The target was glutaredoxin from Pelotomaculum.

Target sequence: MSFDTKVIEVFTDELSPICNQVRALFTEFSVPFVERNIVKDREAFKDFVKLELRLVPSFIFAGRLYDEYNPELWAGIVNRHFDIVIPKDRLQIVLPKKRPWIEIPKKIISYSK

Starting minibinder sequence: DSLTVDAEIVYSYAAGVPPKRISMNEIKNGPVGEKDVEKMKEKARKQAEEELEKVKNLPKKERKQAERVIRTALKLALNFLLDVLELILQ

The predicted pose of the binder on its target:
């Protein structure tokens, strides 16, 4: 667990158009974030499962979990915590008409010896 | 031993295509070990291979995207099954 509450953790993959757009946006405006790639990073995957998350992107910031990208919410968080202004029209996600997606809707393990 | 696994990776490689699944379902009472996880891995691989076969005749751009999505879904399934293995072996 990170004790740095000034960094946004983003669970990602390389397929999601939403992840790609959030990554590009936060990079452009110098929003401090780190990616936790659930495909490439075993510990990121374990945490994603433990937190019962289903989709990427999902976020952890200041001890809170956000299981979707909400433009209005993130404009406010970024402004309040980093003194960064992102124009509202830049926060909107432009989704390709034919986009791929992956979801992990259930992941139940029960084992007793 | 008692093992229950009920998990799935649900994905879509194109709009208008029904969602596809890699299912990992197992209920076993009795000795549980590494062979049980290997059986689940092979079932996951078969599900991905079946879907890869279905997309092999798509136009090149669409085929490559579909293959990338299917293989990513399989990687996630195998990651989950590694978690199952670690639990069994502890």
């Amino acid at each position: 667990m990170s004790f740095d509450t000034k960094v946004i953790e983003v669970f990602t993959d390389e397929l999601s158009p939403i992840c790609n757009q959030v990554r590009a946006l936060f990079t452009e405006f110098s929003v401090p974030f780190v990616e936790r790639n659930i495909v490439k990073d075993r510990e990121a995957f374990k945490d994603f499962v433990k937190l019962e998350l289903r989709l990427v992107p999902s976020f952890i910031f200041a001890g809170r979990l956000y299981d979707e990208y909400n433009p209005e919410l993130w404009a406010g968080i970024v402004n309040r915590h980093f003194d960064i202004v992102i124009p509202k029209d830049r926060l909107q996600i432009v989704l390709p008409k034919k986009r791929p997606w992956i979801e992990i809707p259930k992941k139940i393990i029960s084992y007793s010896k | 031993d008692s093992l229950t696994v009920d998990a799935e990776i649900v994905y879509s490689y194109a709009a208008g295509v029904p969602p596809k699944r890699i299912s990992m379902n197992e209920i076993k009472n009795g000795p549980v070990g590494e062979k049980d996880v290997e059986k689940m891995k092979e079932k996951a691989r078969k599900q991905a291979e079946e879907e890869l076969e279905k997309v092999k005749n798509l136009p090149k751009k669409e085929r490559k995207q579909a293959e990338r999505v299917i293989r990513t879904a399989l990687k996630l399934a195998l990651n989950f099954l590694l978690d199952v293995l670690e639990l069994i072996l502890q």

All structures and effects on binding described here were predicted by computation rather than measured.

## Round 1: Leu82Asp

After Leu82Asp, the binder was predicted to hold the target about as tightly as the starting design, which remained the reference. Leu82, in the binder's second helix, packed against target Arg42. Aspartate kept that contact but formed no salt bridge despite its opposite charge, and binder Asn79 lost its backbone hydrogen bond to Arg42.

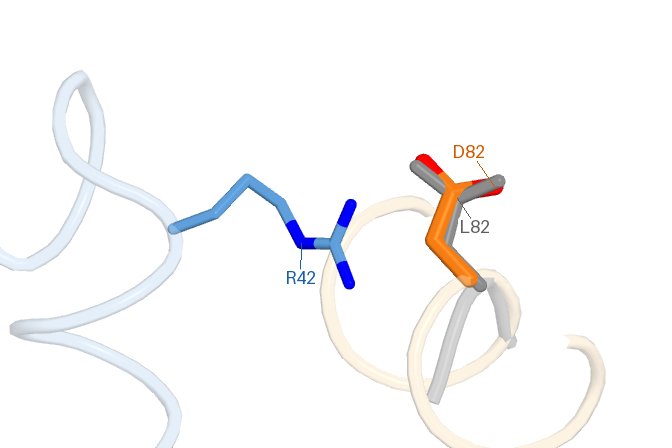
Leu82Asp beside target Arg42, with the old side chain in gray, the new one in orange and target residues in blue. These views use one predicted model apiece and draw its polar contacts as dashes; the text follows the consensus of the predictions, so the two can differ.

## Round 2: Leu76Arg

Leu76Arg made predicted binding much weaker and was discarded. In the same helix, Leu76 had rested on a hydrophobic patch formed by target Ile38, Val39, Phe45 and Ile102. The variant could not be placed reliably on the target, plausibly because a long, charged side chain is costly to bury among these residues.

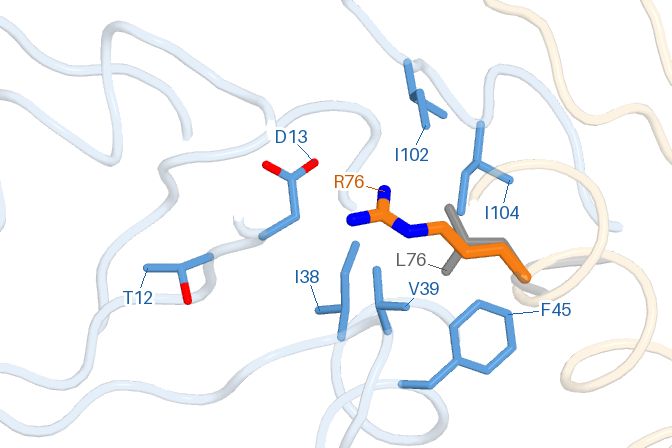
Leu76Arg overlaid on the reference pose, near target Ile38, Val39, Phe45 and Ile102.

## Round 3: Ser12Ile

With Ser12Ile, the modelled complex seemed far more loosely bound, and the reference stood. Ser12, in the binder's first strand, packed against target Trp101 and formed a backbone hydrogen bond with it. No dependable binding arrangement emerged with isoleucine, whose bulk may have crowded this pairing.

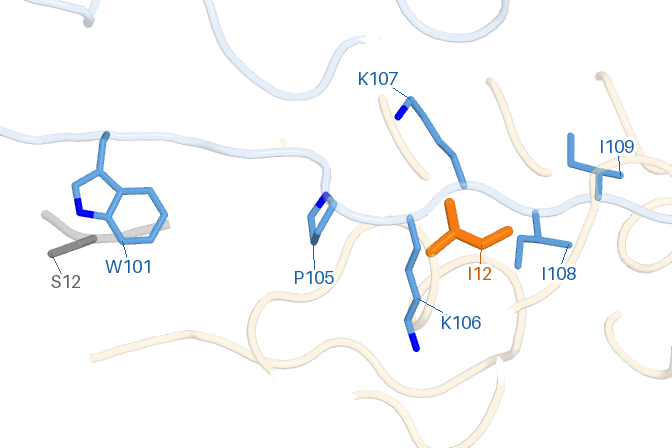
Ser12Ile overlaid on the reference pose, with target Trp101 and Pro105 among the residues drawn.

## Round 4: Asp6Tyr

The complex with the Asp6Tyr variant was predicted to be much less tightly bound than the reference, so the replacement was dropped. Asp6, also in the first strand, packed against target Lys106, formed a salt bridge with it and shared a backbone hydrogen bond with target Ile108. Tyrosine removed the charge and added a large ring, either of which might explain why the variant's position was uncertain.

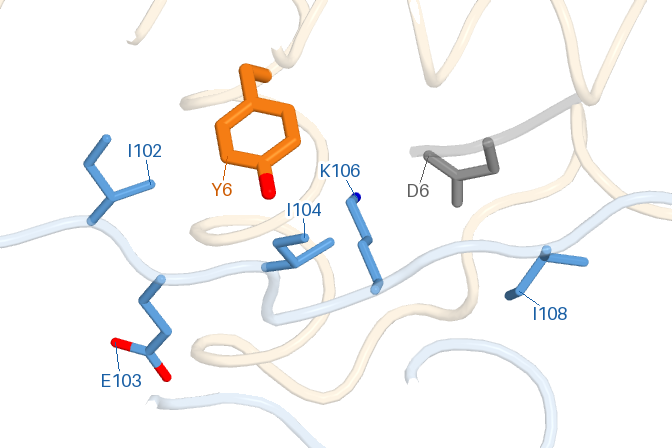
Asp6Tyr overlaid on the reference pose, near target Lys106 and Ile108.

## Round 5: Ala14Gly

The Ala14Gly variant was predicted to engage the target more strongly than the reference did, and it became the new reference. Ala14, in the loop after the first strand, had no persistent target contact. Glycine only grazed target Lys98, while binder Asn79 lost its hydrogen bond to the backbone of target Val39. These contacts did not explain the gain, although glycine's backbone freedom may have eased the turn.

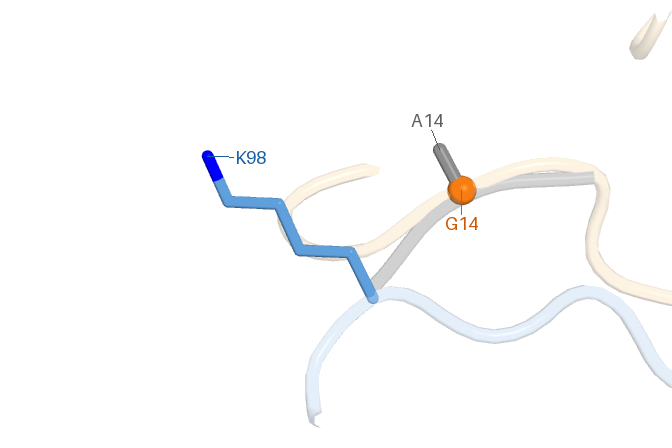
Ala14Gly beside target Lys98.

## Round 6: Asp6Leu

After Asp6Leu, the binder's predicted hold on the target was far looser than that of the reference, which was retained. Leucine could not reproduce aspartate's salt bridge to target Lys106, and the variant had no reliable placement. Leucine is much smaller than tyrosine, so the lost charge seemed a likelier common cause than bulk alone.

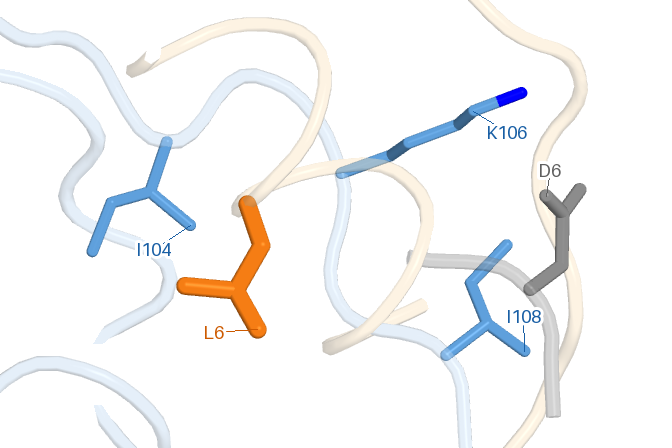
Asp6Leu overlaid on the reference pose, near target Ile104, Lys106 and Ile108.

## Round 7: Ser12Val

Ser12Val weakened predicted binding greatly and was not kept. Where serine had paired with target Trp101, valine, like isoleucine, left the binding arrangement uncertain. Both residues normally suit strands, which suggested a local problem, such as little room for a branched side chain.

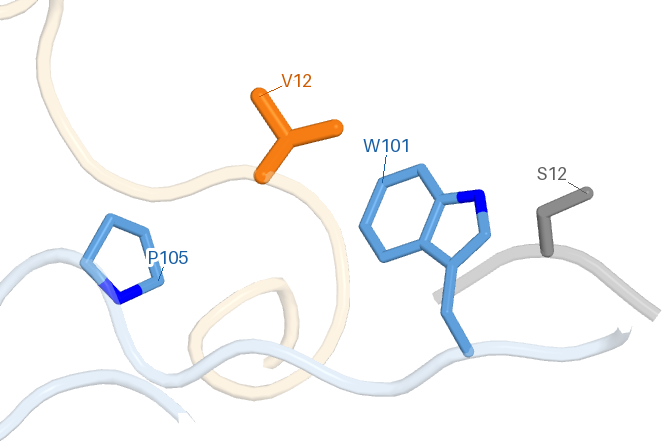
Ser12Val overlaid on the reference pose, near target Trp101 and Pro105.

## Round 8: Ser12Asp

With Ser12Asp, the computed complex appeared much more loosely bound, and the replacement was rejected. Aspartate preserved serine's contacts with target Trp101 and added another hydrogen bond to it, plus a salt bridge to target Lys98. Binder Tyr11 also gained a hydrogen bond to target Asp13, and binder Tyr13 packed on target Leu15 and Pro17.

Farther along the chain, however, binder Asp6 lost its packing and salt bridge with target Lys106, and binder Asp1 no longer packed on target Tyr111. The local gains may have come at the expense of the strand's overall fit. All three replacements were consistent with position 12 accommodating little more than serine.

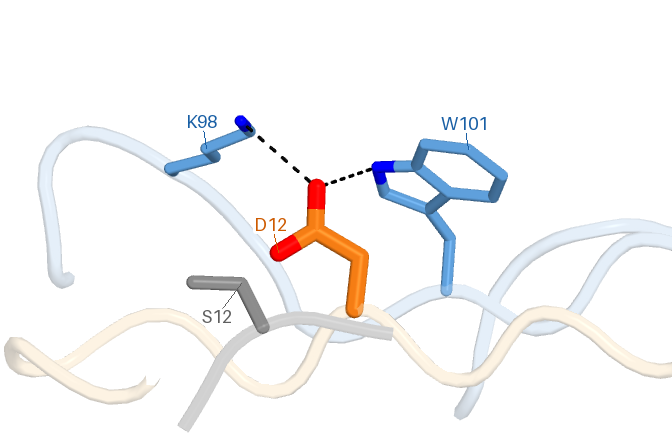
Ser12Asp beside target Lys98 and Trp101.

## Round 9: Glu86Trp

The Glu86Trp complex was predicted to be less tightly bound than the reference and was set aside. Glu86, near the end of the second helix, formed salt bridges with target Arg42 and Lys46, whereas tryptophan made no lasting target contact. Losing the charge pairing probably accounted for the decline.

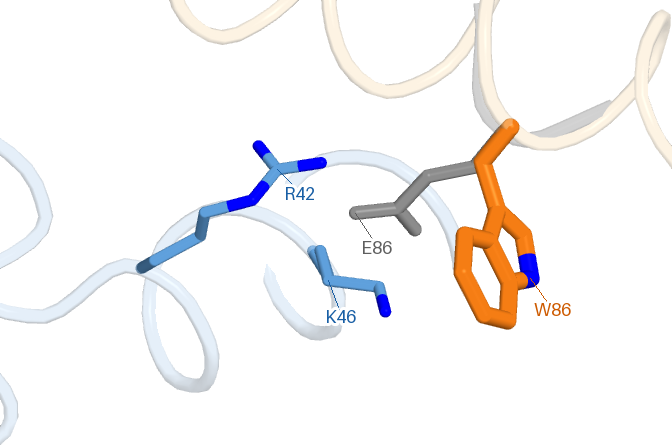
Glu86Trp near target Arg42 and Lys46.

## Round 10: Tyr11Phe

The Tyr11Phe variant engaged the target about as strongly as the reference did in the prediction, and tyrosine was retained. Both rings packed on target Ile102 from the binder's first strand, suggesting that the hydroxyl group contributed little.

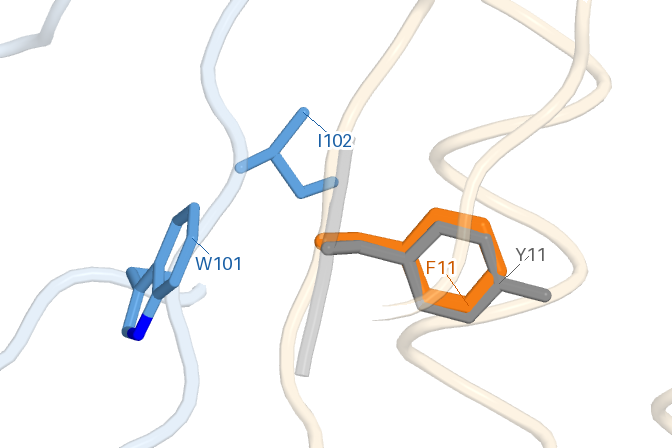
Tyr11Phe beside target Trp101 and Ile102.

## Round 11: Ala7Glu

After Ala7Glu, the binder was expected to hold the target far more loosely, so alanine stayed. Ala7, in the first strand, had packed against target Lys107. Glutamate offered a complementary charge, yet no trustworthy placement was found. The larger, charged side chain may not have fitted where the two chains met.

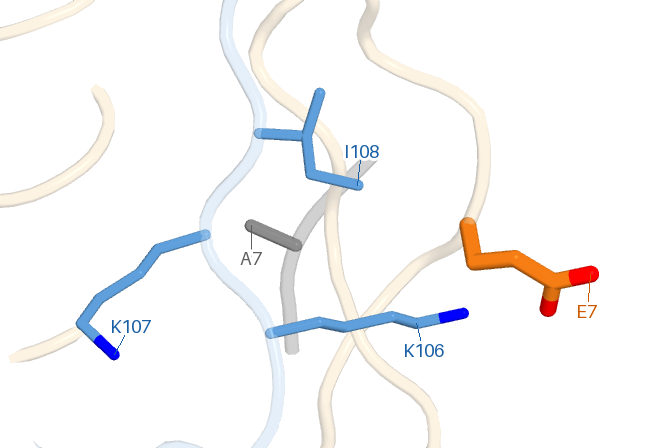
Ala7Glu overlaid on the reference pose, near target Lys106, Lys107 and Ile108.

## Round 12: Gln65Ile

Gln65Ile made little difference to predicted binding and was not adopted. Gln65, in the second helix, packed on target Pro100, which the shorter, hydrophobic isoleucine only brushed. This contact therefore seemed to matter little.

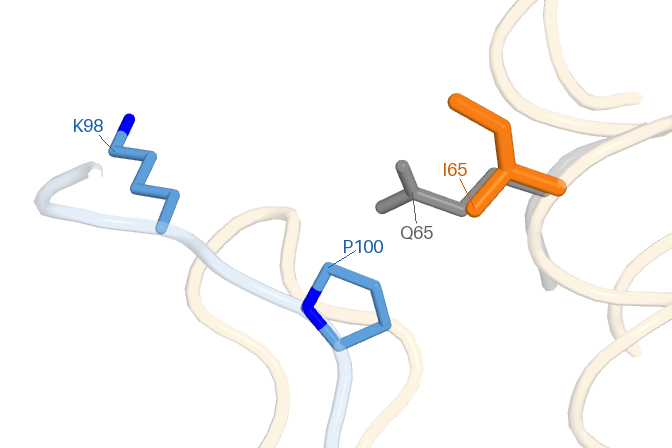
Gln65Ile near target Lys98 and Pro100.

## Round 13: Val84Leu

With Val84Leu, the modelled complex seemed about as tightly bound, and the reference was unchanged. Both side chains packed on target Ile109 from the second helix. Binder Asp83 gained packing on target Lys46, while binder Asp1, Asn79 and Leu87 lost contacts with target Tyr111, Arg42 and Ile109, respectively. The extra carbon apparently rearranged contacts without net benefit.

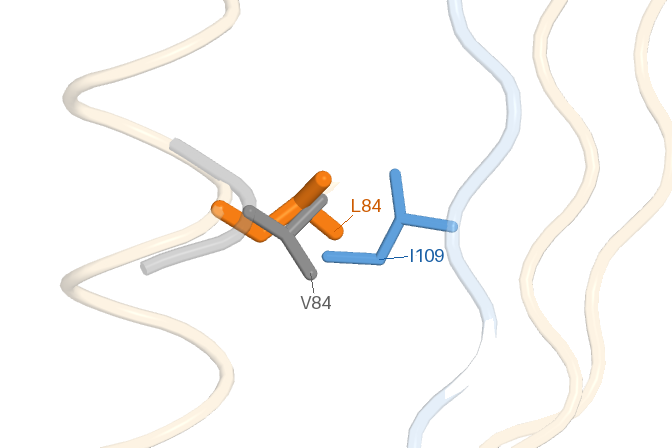
Val84Leu beside target Ile109.

## Round 14: Leu87Ile

The Leu87Ile complex was computed to be roughly as tightly bound as the reference, so leucine remained. Near the end of the second helix, either isomer packed on target Ile109 and Tyr111. This hydrophobic surface appeared indifferent to where the side chain branched.

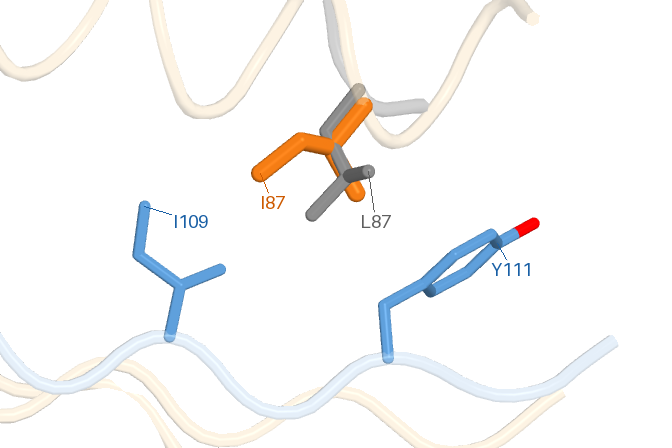
Leu87Ile beside target Ile109 and Tyr111.

## Round 15: Thr72Val

The Thr72Val variant was predicted to engage the target about as strongly as the reference did and was not carried forward. From the second helix, threonine and the similarly shaped valine both packed on target Leu15, Val39 and Ile102. Exchanging a hydroxyl for a methyl brought no evident gain, even in these hydrophobic surroundings.

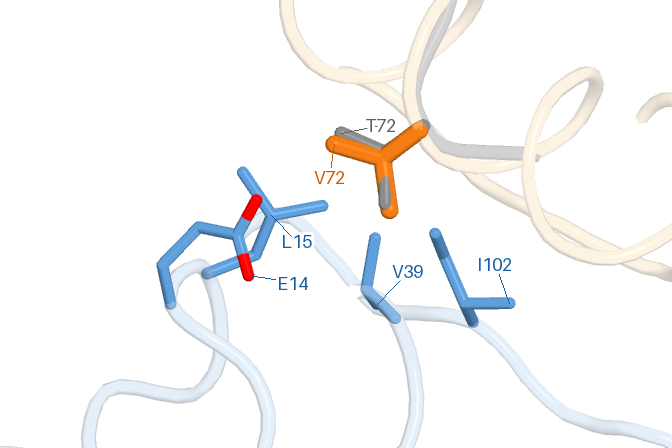
Thr72Val near target Leu15, Val39 and Ile102.

## Round 16: Asn79Trp

After Asn79Trp, the binder was predicted to hold the target more tightly, and this variant, which also carried Ala14Gly, became the reference. Asn79, in the second helix, had packed on target Phe45 and formed a backbone hydrogen bond to target Arg42. Tryptophan gave up that bond but spread across target Val39, Lys40, Asp41, Arg42 and Phe45. The broad coverage of its ring was the likely source of the gain.

Neighboring contacts shifted too. Binder Lys75 traded packing on target Val39 for a hydrogen bond to its backbone, and binder Asp83 gained packing on target Lys46. Binder Val69 and Thr72 lost contact with target Ile102 and Leu15, respectively.

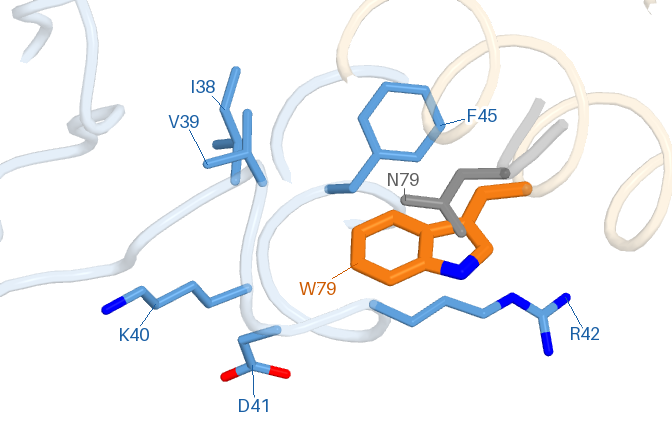
Asn79Trp beside target Val39, Lys40, Asp41, Arg42 and Phe45.

## Round 17: Leu76Lys

Leu76Lys made predicted binding weaker and was discarded. In the current reference, Leu76 packed on target Val39 and Phe45. Lysine kept Phe45, exchanged Val39 for Ile38 and formed a salt bridge with target Asp13. Binder Val69, Thr72 and Lys75 regained their earlier packing, but binder Leu82 and Asp83 lost packing on target Arg42 and Lys46, respectively. Together with the arginine result, this suggested that a positive charge suited the hydrophobic patch poorly, even when it found a partner.

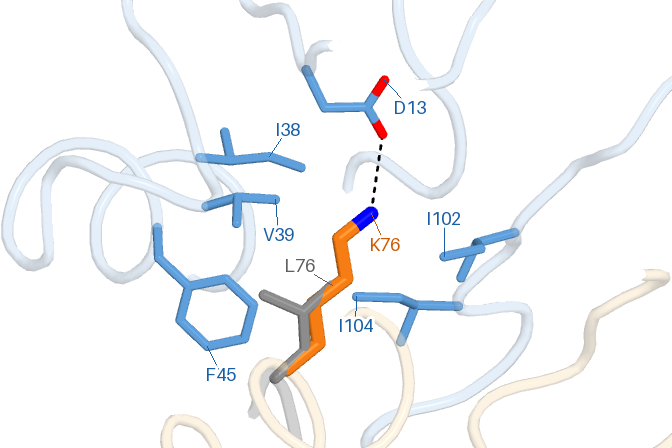
Leu76Lys near target Asp13, Ile38, Val39 and Phe45.

## Round 18: Leu82Tyr

With Leu82Tyr, the predicted complex seemed about as tightly bound, and leucine was kept. Tyrosine packed on target Arg42, as leucine and aspartate had. That such different side chains fared alike pointed to a permissive position.

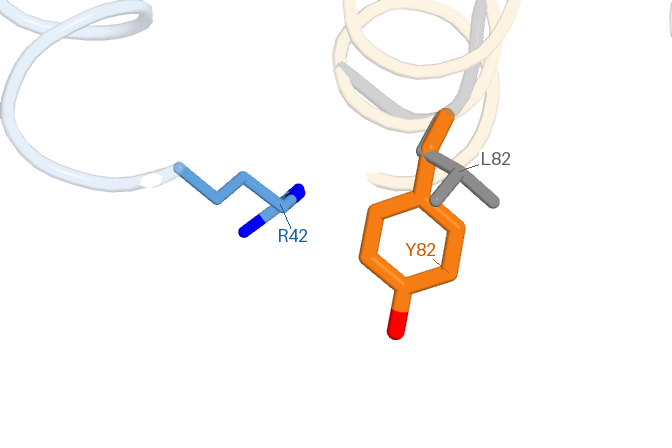
Leu82Tyr beside target Arg42.

## Final design and target preferences

The best design overall combined Ala14Gly and Asn79Trp. It was predicted to bind much more strongly than the starting design, and its interface was modelled with confidence.

Final sequence: DSLTVDAEIVYSYGAGVPPKRISMNEIKNGPVGEKDVEKMKEKARKQAEEELEKVKNLPKKERKQAERVIRTALKLALWFLLDVLELILQ

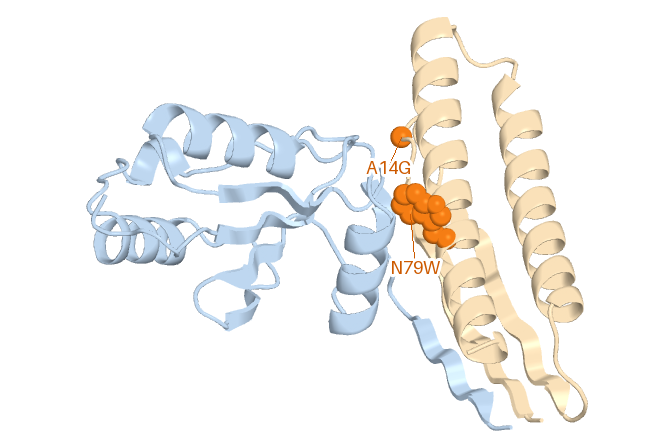
The final complex, with the target in pale blue, the binder in pale orange and the replaced residues, Gly14 and Trp79, as orange spheres.

The predictions favored a binder whose first strand paired with the target's C-terminal stretch, from Trp101 to Ser112, through backbone hydrogen bonds at binder positions 2, 4, 6, 8, 10 and 12. They favored aspartate at binder position 6 opposite target Lys106, the small alanine and serine at 7 and 12, an aromatic ring at 11 and glycine in the following loop at 14.

On the binder's second helix, they favored hydrophobic leucine at 76 and a broad tryptophan ring at 79 over target Val39 and Phase-adjacent residues 40 to 42, with both also resting on target Phe45. Glutamate at 86 complemented target Arg42 and Lys46. Binder Phe80 and Asp83 added hydrophobic packing and a salt bridge, though neither was varied. Binder positions 72, 84 and 87 accepted similar side chains, and 65 and 82 accepted quite different ones, without predicted gain.

The predictions argued against removing the negative charge at binder position 6 or 86, enlarging 7 or 12, and placing a positive charge at 76. New salt bridges did not improve predicted binding when they came at the cost of the existing fit.